The target is alanine acetyltransferase from bacteria, and the binder is a small designed protein of 93 residues.

Target sequence: MFSYSVNADTQMRLLEVRDADPLFALLDQSRSYLREWLPFVDGTRTAKDTQDFIQGGLQQYASNNGFELGIWYRGELAGVLGLHYIHWPNRLTSIGYWMGERFQGRAIMTNACRALTDILFKEYGLNRVEIRVASQNLKSRAIPERLGFQNEGCRRQAEWLYDHYVDHVIYGMLAQDWKV

Starting binder sequence: MKKITKNNKIEEVEEKGNEDTYEYSFKKDGRRYNLMIAYSKRGDKYKATMLLIRLDSDDDDDDENDKSFKIPPSKDKDEVDKAVDEIIAEILS

This is the structural model for those sequences.
């Protein structure tokens, strides 16, 4: 089982099918909060939906095309951090994340993203890690900003969010610029 | 809104942004900061959100230095702009 200790309080590991119920509970407890920026909240109606998400992530992992991690804070599932894909010919990936409302603290996810980015450069041999964030989602943007990712510009109307389009800021980090 | 510019307390100002979002990197009292500002409109009300983060700590687990600012939504865009400008002035003072 892929597992990594971020610090004394925070662990990250692959989501497994047994995590479907706690993942659904985390999302369900935070719906209004998460719905502001995440397009999948309304469509996640039962633990079967989170099971399907987890199974998709396990298939990605088996195909060497990414993975979905749970973030555990003091033994409680607090959030998700994962790769949308790995593009091996260009040695790059894009990562995404969310946290339950009661676990909001930039330190938890920032530390997890730092650790994952380090693994992606040092163990996976990638050249580039991307984070795409809705331009108005300042709390999520704080993570790549704090980690020193470069703001590489804006993709206008890049995502349909229930009843309107949102722009994405593209944050990039290169292996040559990465320090940990 | 007013632009952030150099003065005797504020150094190394860099601005980025697009139509509705702004990002200022600057140095104040020897410390580096990033101020992010986002404007939006929902229905007939204008909104703004602001987040100030400190960048130059080797240990960025300390989130007590981050500040979110709440600005009451208003049908009058100038009221939102004025509130943003007042917060900027407070940050830079």
């Amino acid at each position: 089982m892929f597992s990594y200790s971020v610090n004394a309080d925070t662990q990250m590991r692959l989501l497994e099918v047994r995590d479907a119920d706690p993942l659904f509970a985390l999302l369900d407890q935070s719906r209004s909060y998460l719905r502001e920026w995440l397009p999948f909240v309304d469509g996640t109606r039962t633990a079967k939906d989170t099971q399907d998400f987890i199974q998709g992530g396990l298939q990605q992992y088996a195909s060497n095309n990414g993975f979905e991690l749970g973030i555990w804070y003091r033994g409680e599932l607090a959030g998700v951090l994962g790769l949308h894909y790995i593009h091996w010919p260009n040695r790059l990936t894009s990562i995404g994340y969310w946290m339950g409302e009661r676990f909001q603290g930039r330190a938890i996810m920032t530390n997890a993203c730092r650790a994952l980015t380090d693994i992606l450069f040092k163990e996976y041999g990638l050249n580039r890690v991307e984070i795409r964030v809705a331009s108005q989602n300042l709390k999520s943007r704080a993570i790549p900003e704090r980690l020193g990712f470069q703001n590489e510009g804006c993709r206008r109307q890049a995502e349909w969010l229930y009843d309107h389009y949102v722009d994405h800021v593209i944050y990039g980090m290169l292996a040559q610029d990465w320090k940990v | 809104m007013k632009k952030i510019t150099k003065n005797n307390k504020i150094e190394e100002v860099e601005e980025k942004g697009n139509e509705d979002t702004y990002e200022y990197s600057f140095k104040k009292d020897g410390r580096r900061y990033n101020l992010m500002i986002a404007y939006s409109k929902r229905g007939d009300k204008y909104k703004a959100t602001m987040l100030l983060i400190r960048l130059d700590s080797d240990d960025d687990d300390d989130d007590e230095n981050d500040k979110s600012f709440k600005i009451p939504p208003s049908k009058d865009k100038d009221e939102v702009d004025k509130a943003v400008d007042e917060i900027i002035a407070e940050i830079l003072s």

Every structure and every binding outcome described here is computed, not measured at the bench.

## I37V + D60I

The first design makes two changes to the binder. I37, in strand 2, makes only slight contact with the target's L138, and D60, in a loop, sits lightly against the target's N111. Binding strength for the I37V + D60I variant is predicted to be lower than for the working design, which stays as it was. V37 loses its touch on L138, while I60 now packs against T110, R114 and R146 of the target. Two of those three are arginines, so a likely reason is that a greasy side chain suits this charged surface poorly, though the pair cannot be separated.

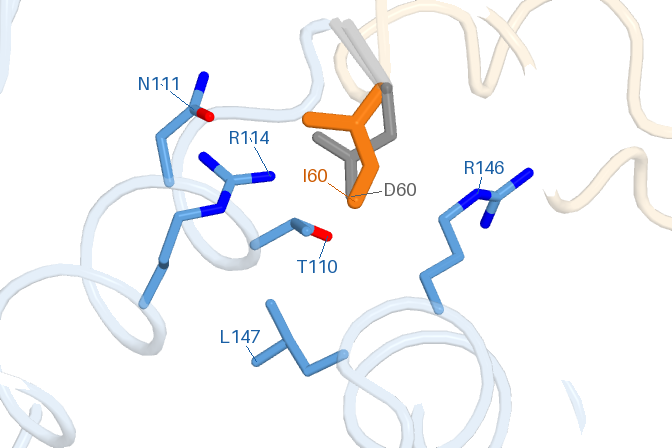
Close-up of D60I, with the old side chain in gray, the new one in orange and the target's T110, N111, R114, R146 and L147 in blue. Only one of the repeated predictions is pictured each time, with dashes for its possible hydrogen bonds; the text follows the consensus of the predictions, so the two can differ.

## N18I + T49S

N18 lies in a loop of the binder and grazes the target's C154. T49, in strand 3, has light contact with the target's Q136 and L138. With N18I + T49S, the overall complex is predicted to be just as tightly bound, and the working design is kept. I18 now lightly meets D167 of the target, and S49 keeps only its touch on L138. Both positions had little contact to lose, which probably explains the small effect.

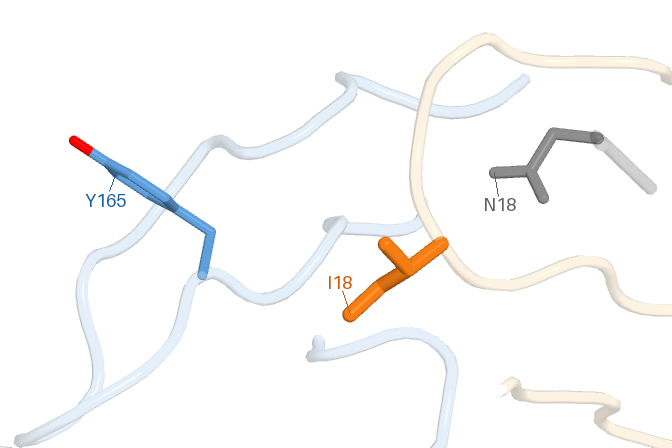
Close-up of N18I, with the old binder laid onto the new pose and the target's Y165 drawn.

## N18D

Here the same loop residue, N18, changes alone, and its slight contact with the target's C154 is again what is at stake. The binder carrying N18D is predicted to outperform the working design, and it becomes the new one. D18 itself has no steady contact with the target. The gains appear next door: the binder's E19 now hydrogen-bonds to S135 and to the backbone of D167, and packs on Q136. The new charge may favor a pose that brings E19 into place, but the contacts do not show how.

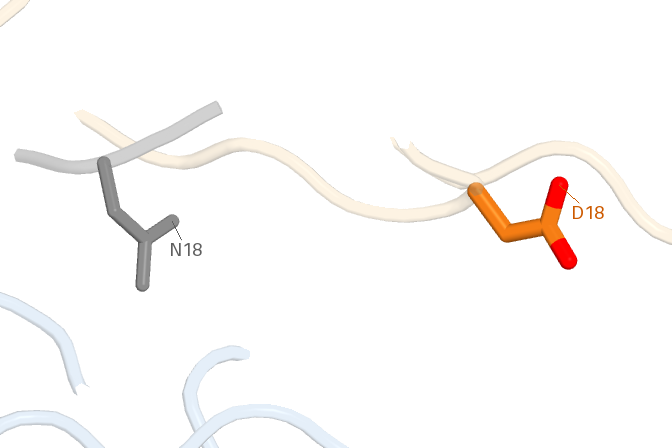
Close-up of N18D, with the old binder laid onto the new pose and no target residue near enough to be drawn.

## L55K

L55, in a loop of the binder, rests lightly near the target's E145 and R146. The interaction made by the L55K variant is predicted to lose strength against the working design, so the change is dropped. K55 does form a salt bridge with E145, as opposite charges should, and the binder's D63 gains packing on A107. But the binder shifts, E23 no longer packs on N151, and I53 no longer packs on R146. The new salt bridge probably does not repay those losses.

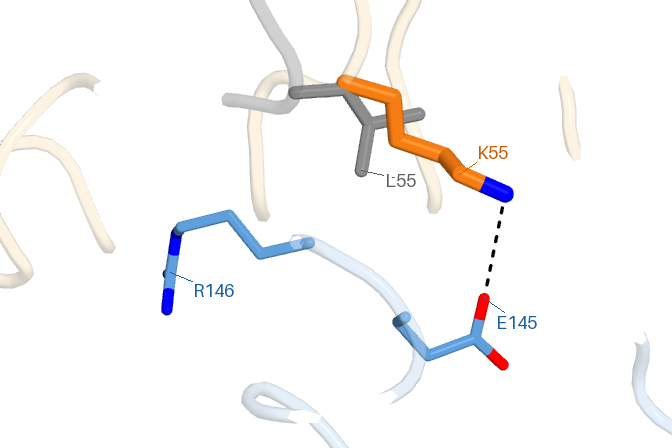
Close-up of L55K, with the target's E145 and R146 drawn.

## M36N + A38I

Both residues sit in strand 2 of the binder. M36 packs on the target's L138, R141 and A142, and A38 packs on Q136 and L138. Binding strength for the M36N + A38I variant is predicted to be far lower than for the working design, which remains in place. The model cannot settle on a reliable placement for this binder, so no new contacts can be described. A polar asparagine is likely a poor partner for L138 and A142, but the bulkier I38 could be equally to blame.

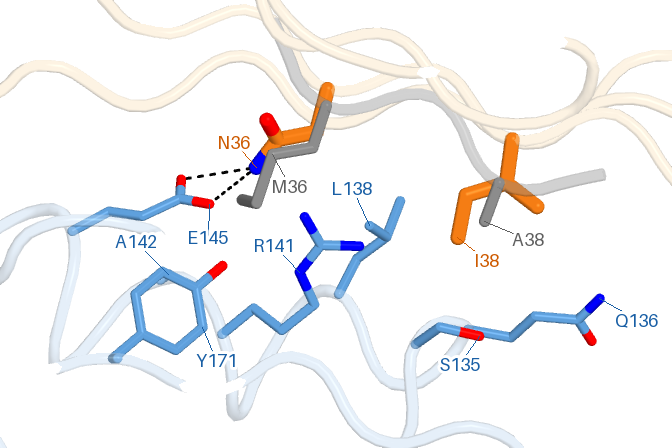
Close-up of M36N and A38I, with the target's S135, Q136, L138, R141, A142, E145 and Y171 drawn.

## E19G

E19, in strand 1, hydrogen-bonds to the target's S135 and to the backbone of D167. It also packs on Q136 and D167, although its negative charge lies close to that of D167. With E19G, the overall complex is predicted to be more loosely bound, and the working design stands. G19 makes no steady contact. The binder's E23 also loses its packing on N151, and M36 its packing on R141. Glycine has no side chain to replace what glutamate offered, which is the likely reason.

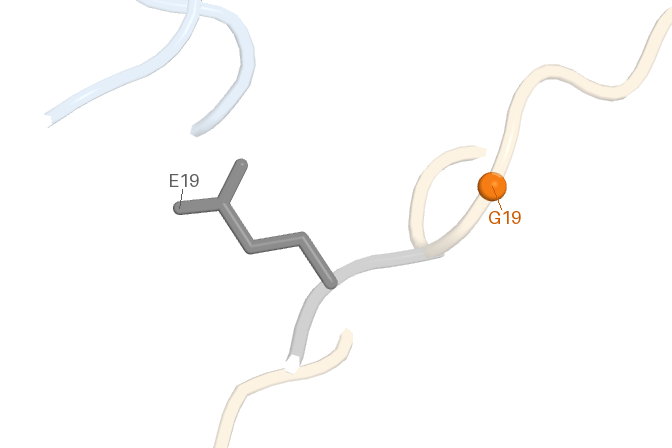
Close-up of E19G, with the old binder laid onto the new pose and no target residue near enough to be drawn.

## E19Q + I53V

E19 changes again, losing its charge but keeping its length. With it changes I53, in strand 3, which packs on the target's A142 and R146. The binder carrying E19Q + I53V is predicted to underperform the working design, and is set aside. V53 still packs on both of its partners, but Q19 only grazes D167. The pose shifts, and the binder's T21 loses its hydrogen bond to R141 while E23 loses its packing on N151. The missing E19 contacts are a plausible cause, though the pair leaves the shares of each change open.

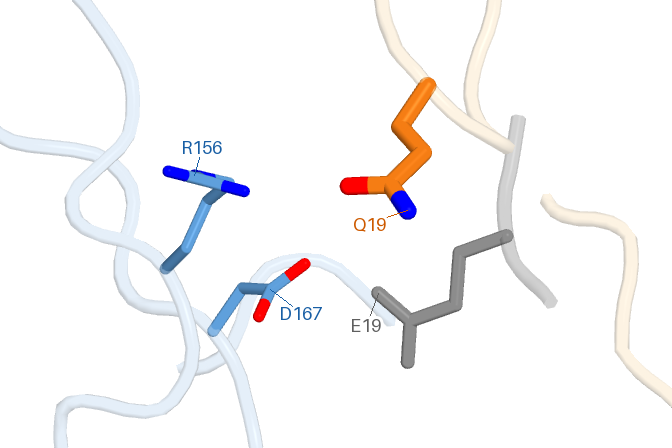
Close-up of E19Q, with the old binder laid onto the new pose and the target's R156 and D167 drawn.

## D59E

D59, in a loop of the binder, packs on the target's N111 and forms a salt bridge with R114. The change lengthens the side chain and keeps its charge. The interaction made by the D59E variant is predicted to keep the strength of the working design, which is retained. E59 now has only light contact with N111 and R114. Since weakening these contacts costs so little, the salt bridge probably contributes little to the predicted binding.

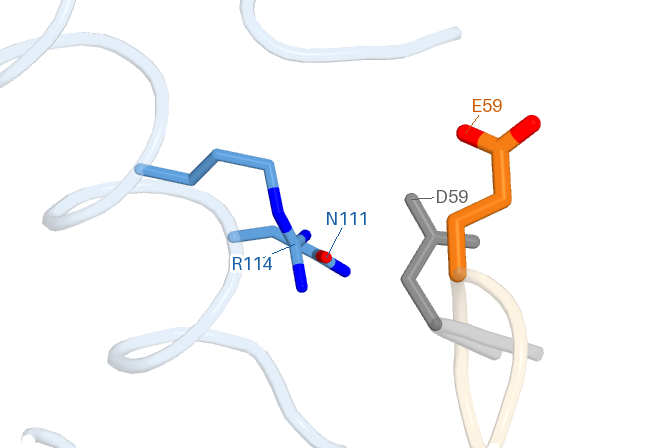
Close-up of D59E, with the target's N111 and R114 drawn.

## E19K + T49I

This design reverses the charge at E19, the strand 1 residue that bonds to S135 and the backbone of D167. It also changes T49, in strand 3, which packs on the target's L138. Binding strength for the E19K + T49I variant is predicted to be lower than for the working design, which carries on. I49 still packs on L138, but K19 has no steady contact, even with the negatively charged D167 nearby. T21's hydrogen bond to R141 and E23's packing on N151 are lost too. The loss of E19's contacts may be the reason, but T49I cannot be cleared.

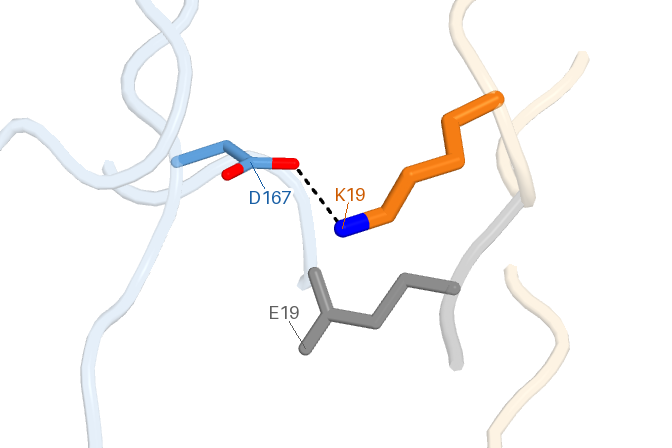
Close-up of E19K, with the old binder laid onto the new pose and the target's D167 drawn.

## R42G + M50R

R42, in strand 2, lightly touches the target's H164, and M50, in strand 3, lightly touches L138. With R42G + M50R, the overall complex is predicted to be far more loosely bound, and the working design is unchanged. G42 reaches nothing, and R50 still only grazes L138. The binder shifts, costing E19 its bond to the backbone of D167 and E23 its hydrogen bond to N151. A charged arginine beside leucine is a doubtful match, but such light direct contacts do not account for so large a drop.

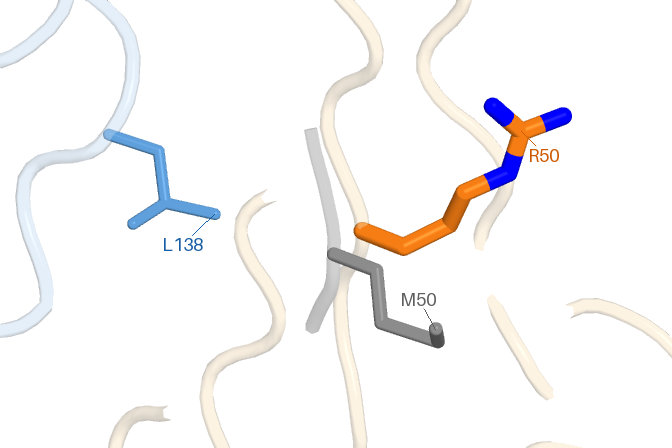
Close-up of M50R, with the target's L138 drawn.

## S40I + D59N

S40, in strand 2, sits lightly against the target's Q136, and D59 again starts with its packing on N111 and salt bridge to R114. The binder carrying S40I + D59N is predicted to underperform the working design, which is kept. I40 packs on Q136, N59 hydrogen-bonds to R114, and the binder's D62 gains a salt bridge with R146. Against this, E19 loses its bonds to S135 and the backbone of D167, along with its packing on Q136. The bulkier I40 may disturb that neighborhood, but the two changes are not separated.

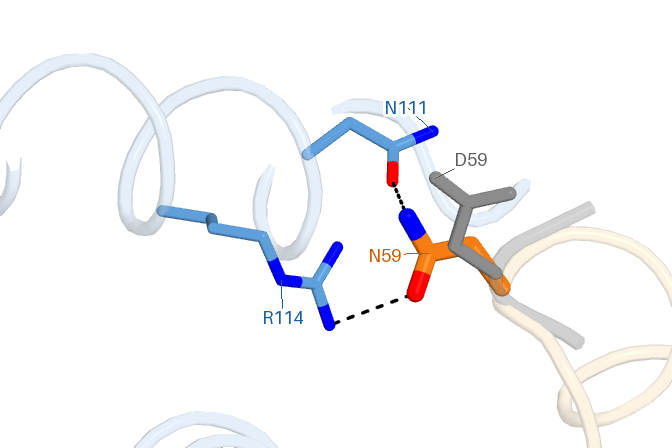
Close-up of D59N, with the target's N111 and R114 drawn.

## L51N

L51, in strand 3 of the binder, packs on the target's L138. The interaction made by the L51N variant is predicted to lose a great deal of strength against the working design, which stays. N51 still packs on L138, yet E19 loses its bonds to S135 and the backbone of D167 and its packing on Q136. The change acts alone, so the drop belongs to it. A polar side chain is probably a poor match for leucine.

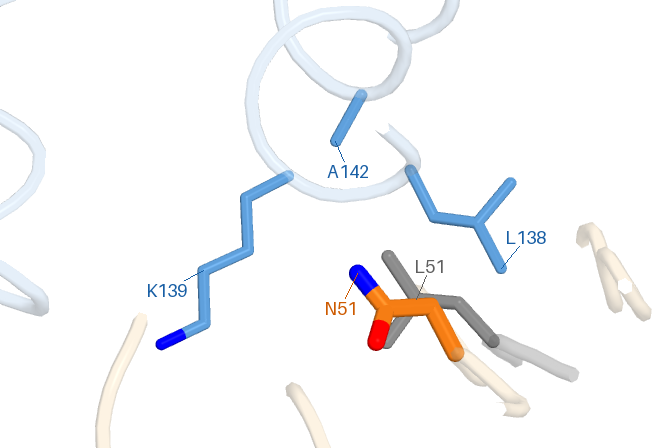
Close-up of L51N, with the target's L138, K139 and A142 drawn.

## D63Y + E64Q

Both residues lie in helix 2 of the binder. D63 packs on the target's G105 and hydrogen-bonds to its backbone, while E64 only brushes G105. Binding strength for the D63Y + E64Q variant is predicted to be level with the working design, which is not replaced. Neither Y63 nor Q64 keeps a steady contact. This edge of the interface probably adds little, unless the two changes offset each other.

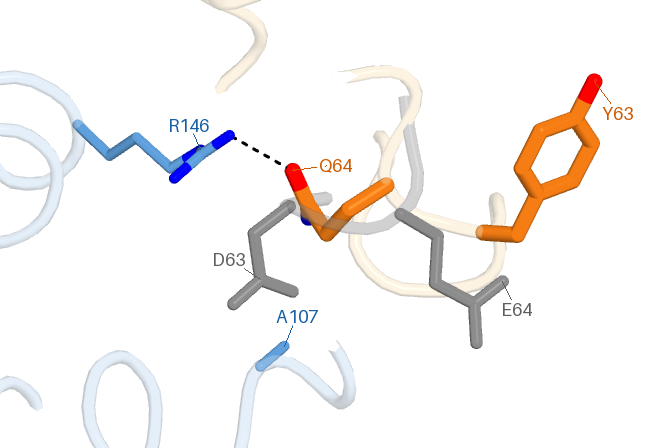
Close-up of D63Y and E64Q, with the old binder laid onto the new pose and the target's A107 and R146 drawn.

## D59Q

D59, with its packing on N111 and salt bridge to R114, now becomes a longer, uncharged glutamine. With D59Q, the overall complex is predicted to be just as tightly bound, and the working design holds. Q59 has no steady contact with the target at all. As with D59E, losing the original contacts makes little difference, so they are probably not essential.

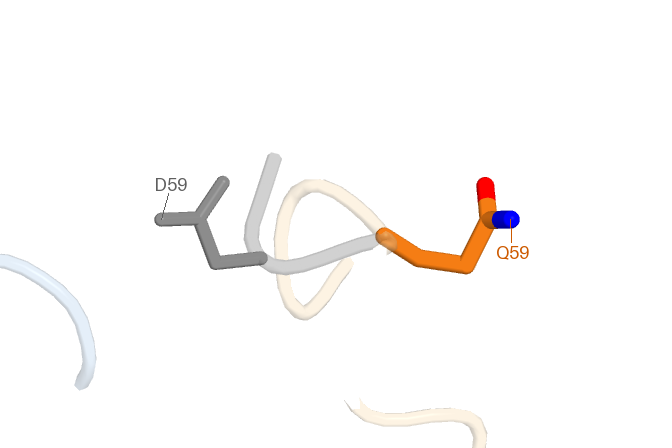
Close-up of D59Q, with the old binder laid onto the new pose and no target residue near enough to be drawn.

## Y39F + S68F

Y39, in strand 2, hydrogen-bonds through its backbone to the target's Q136. S68, in strand 4, has no steady contact. The binder carrying Y39F + S68F is predicted to outperform the working design, and takes its place. F39 keeps the backbone bond, which does not depend on the side chain. F68 now packs on the target's K139, perhaps because a large aromatic ring covers surface that serine could not reach. That is the visible gain, but the pair shares the credit.

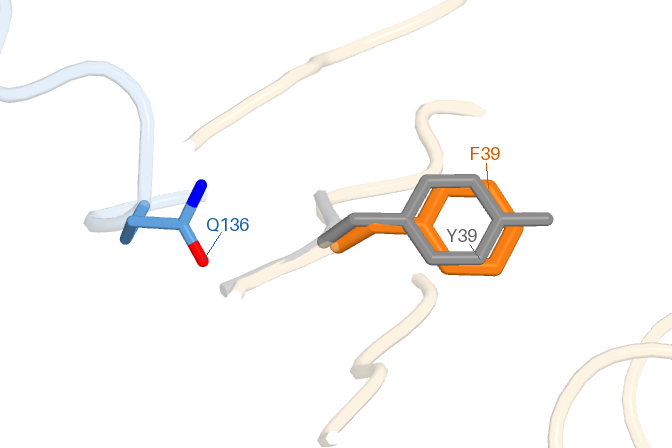
Close-up of Y39F, with the target's Q136 drawn.

## D60E + D63E

Two aspartates are lengthened. D60, in a loop, lightly touches the target's R106, A107 and N111, and D63, in helix 2, packs on G105 and hydrogen-bonds to the backbone of A107. The interaction made by the D60E + D63E variant is predicted to keep the strength of the working design, which is carried forward. E60 only grazes R106, while E63 keeps D63's contacts and adds packing on A107 and a hydrogen bond to T110. D62 also gains a salt bridge with R146. Extra polar contacts at this edge seem to add little.

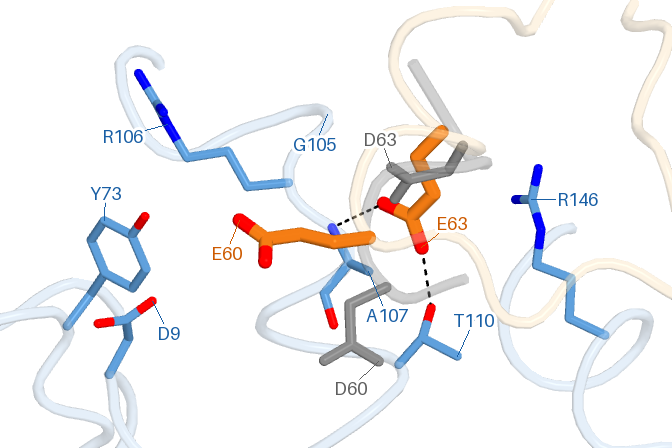
Close-up of D60E and D63E, with the target's D9, Y73, G105, R106, A107, T110 and R146 drawn.

## The best design

The best design carries N18D, Y39F and S68F, and is predicted to bind far better than the starting binder.

Final binder sequence: MKKITKNNKIEEVEEKGDEDTYEYSFKKDGRRYNLMIAFSKRGDKYKATMLLIRLDSDDDDDDENDKFFKIPPSKDKDEVDKAVDEIIAEILS

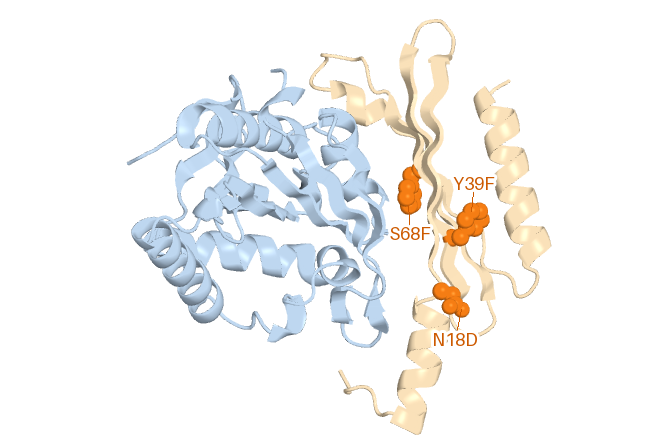
The whole final complex, with the target in pale blue, the binder in pale orange and the side chains that differ from the start as orange spheres.

## What this target wants from a binder

The predictions favor a greasy center around the target's L138 and A142, met by the binder's M36, A38, L51 and I53. Position 51 gives the clearest lesson: asparagine there is costly on its own. M36N + A38I is also costly, but the share of each is unknown.

Beside this center, the predictions favor glutamate at 19, bonding to S135 and the backbone of D167. Glycine alone weakens binding, and glutamine and lysine do no better in their pairs. E23, which pairs with R141 and bonds to N151, was never changed, so its importance is only inferred.

Aspartate at 18 helps without touching the target, and phenylalanine at 68 offers packing on K139, though its benefit is shared with Y39F. The outer edge is more tolerant: position 59 accepts glutamate or glutamine, and changes at 63 were neutral in both pairs tried.

What to avoid, on these predictions, is a polar side chain at 51, the loss of glutamate at 19, and lysine at 55, where a new salt bridge did not make up for a shifted pose.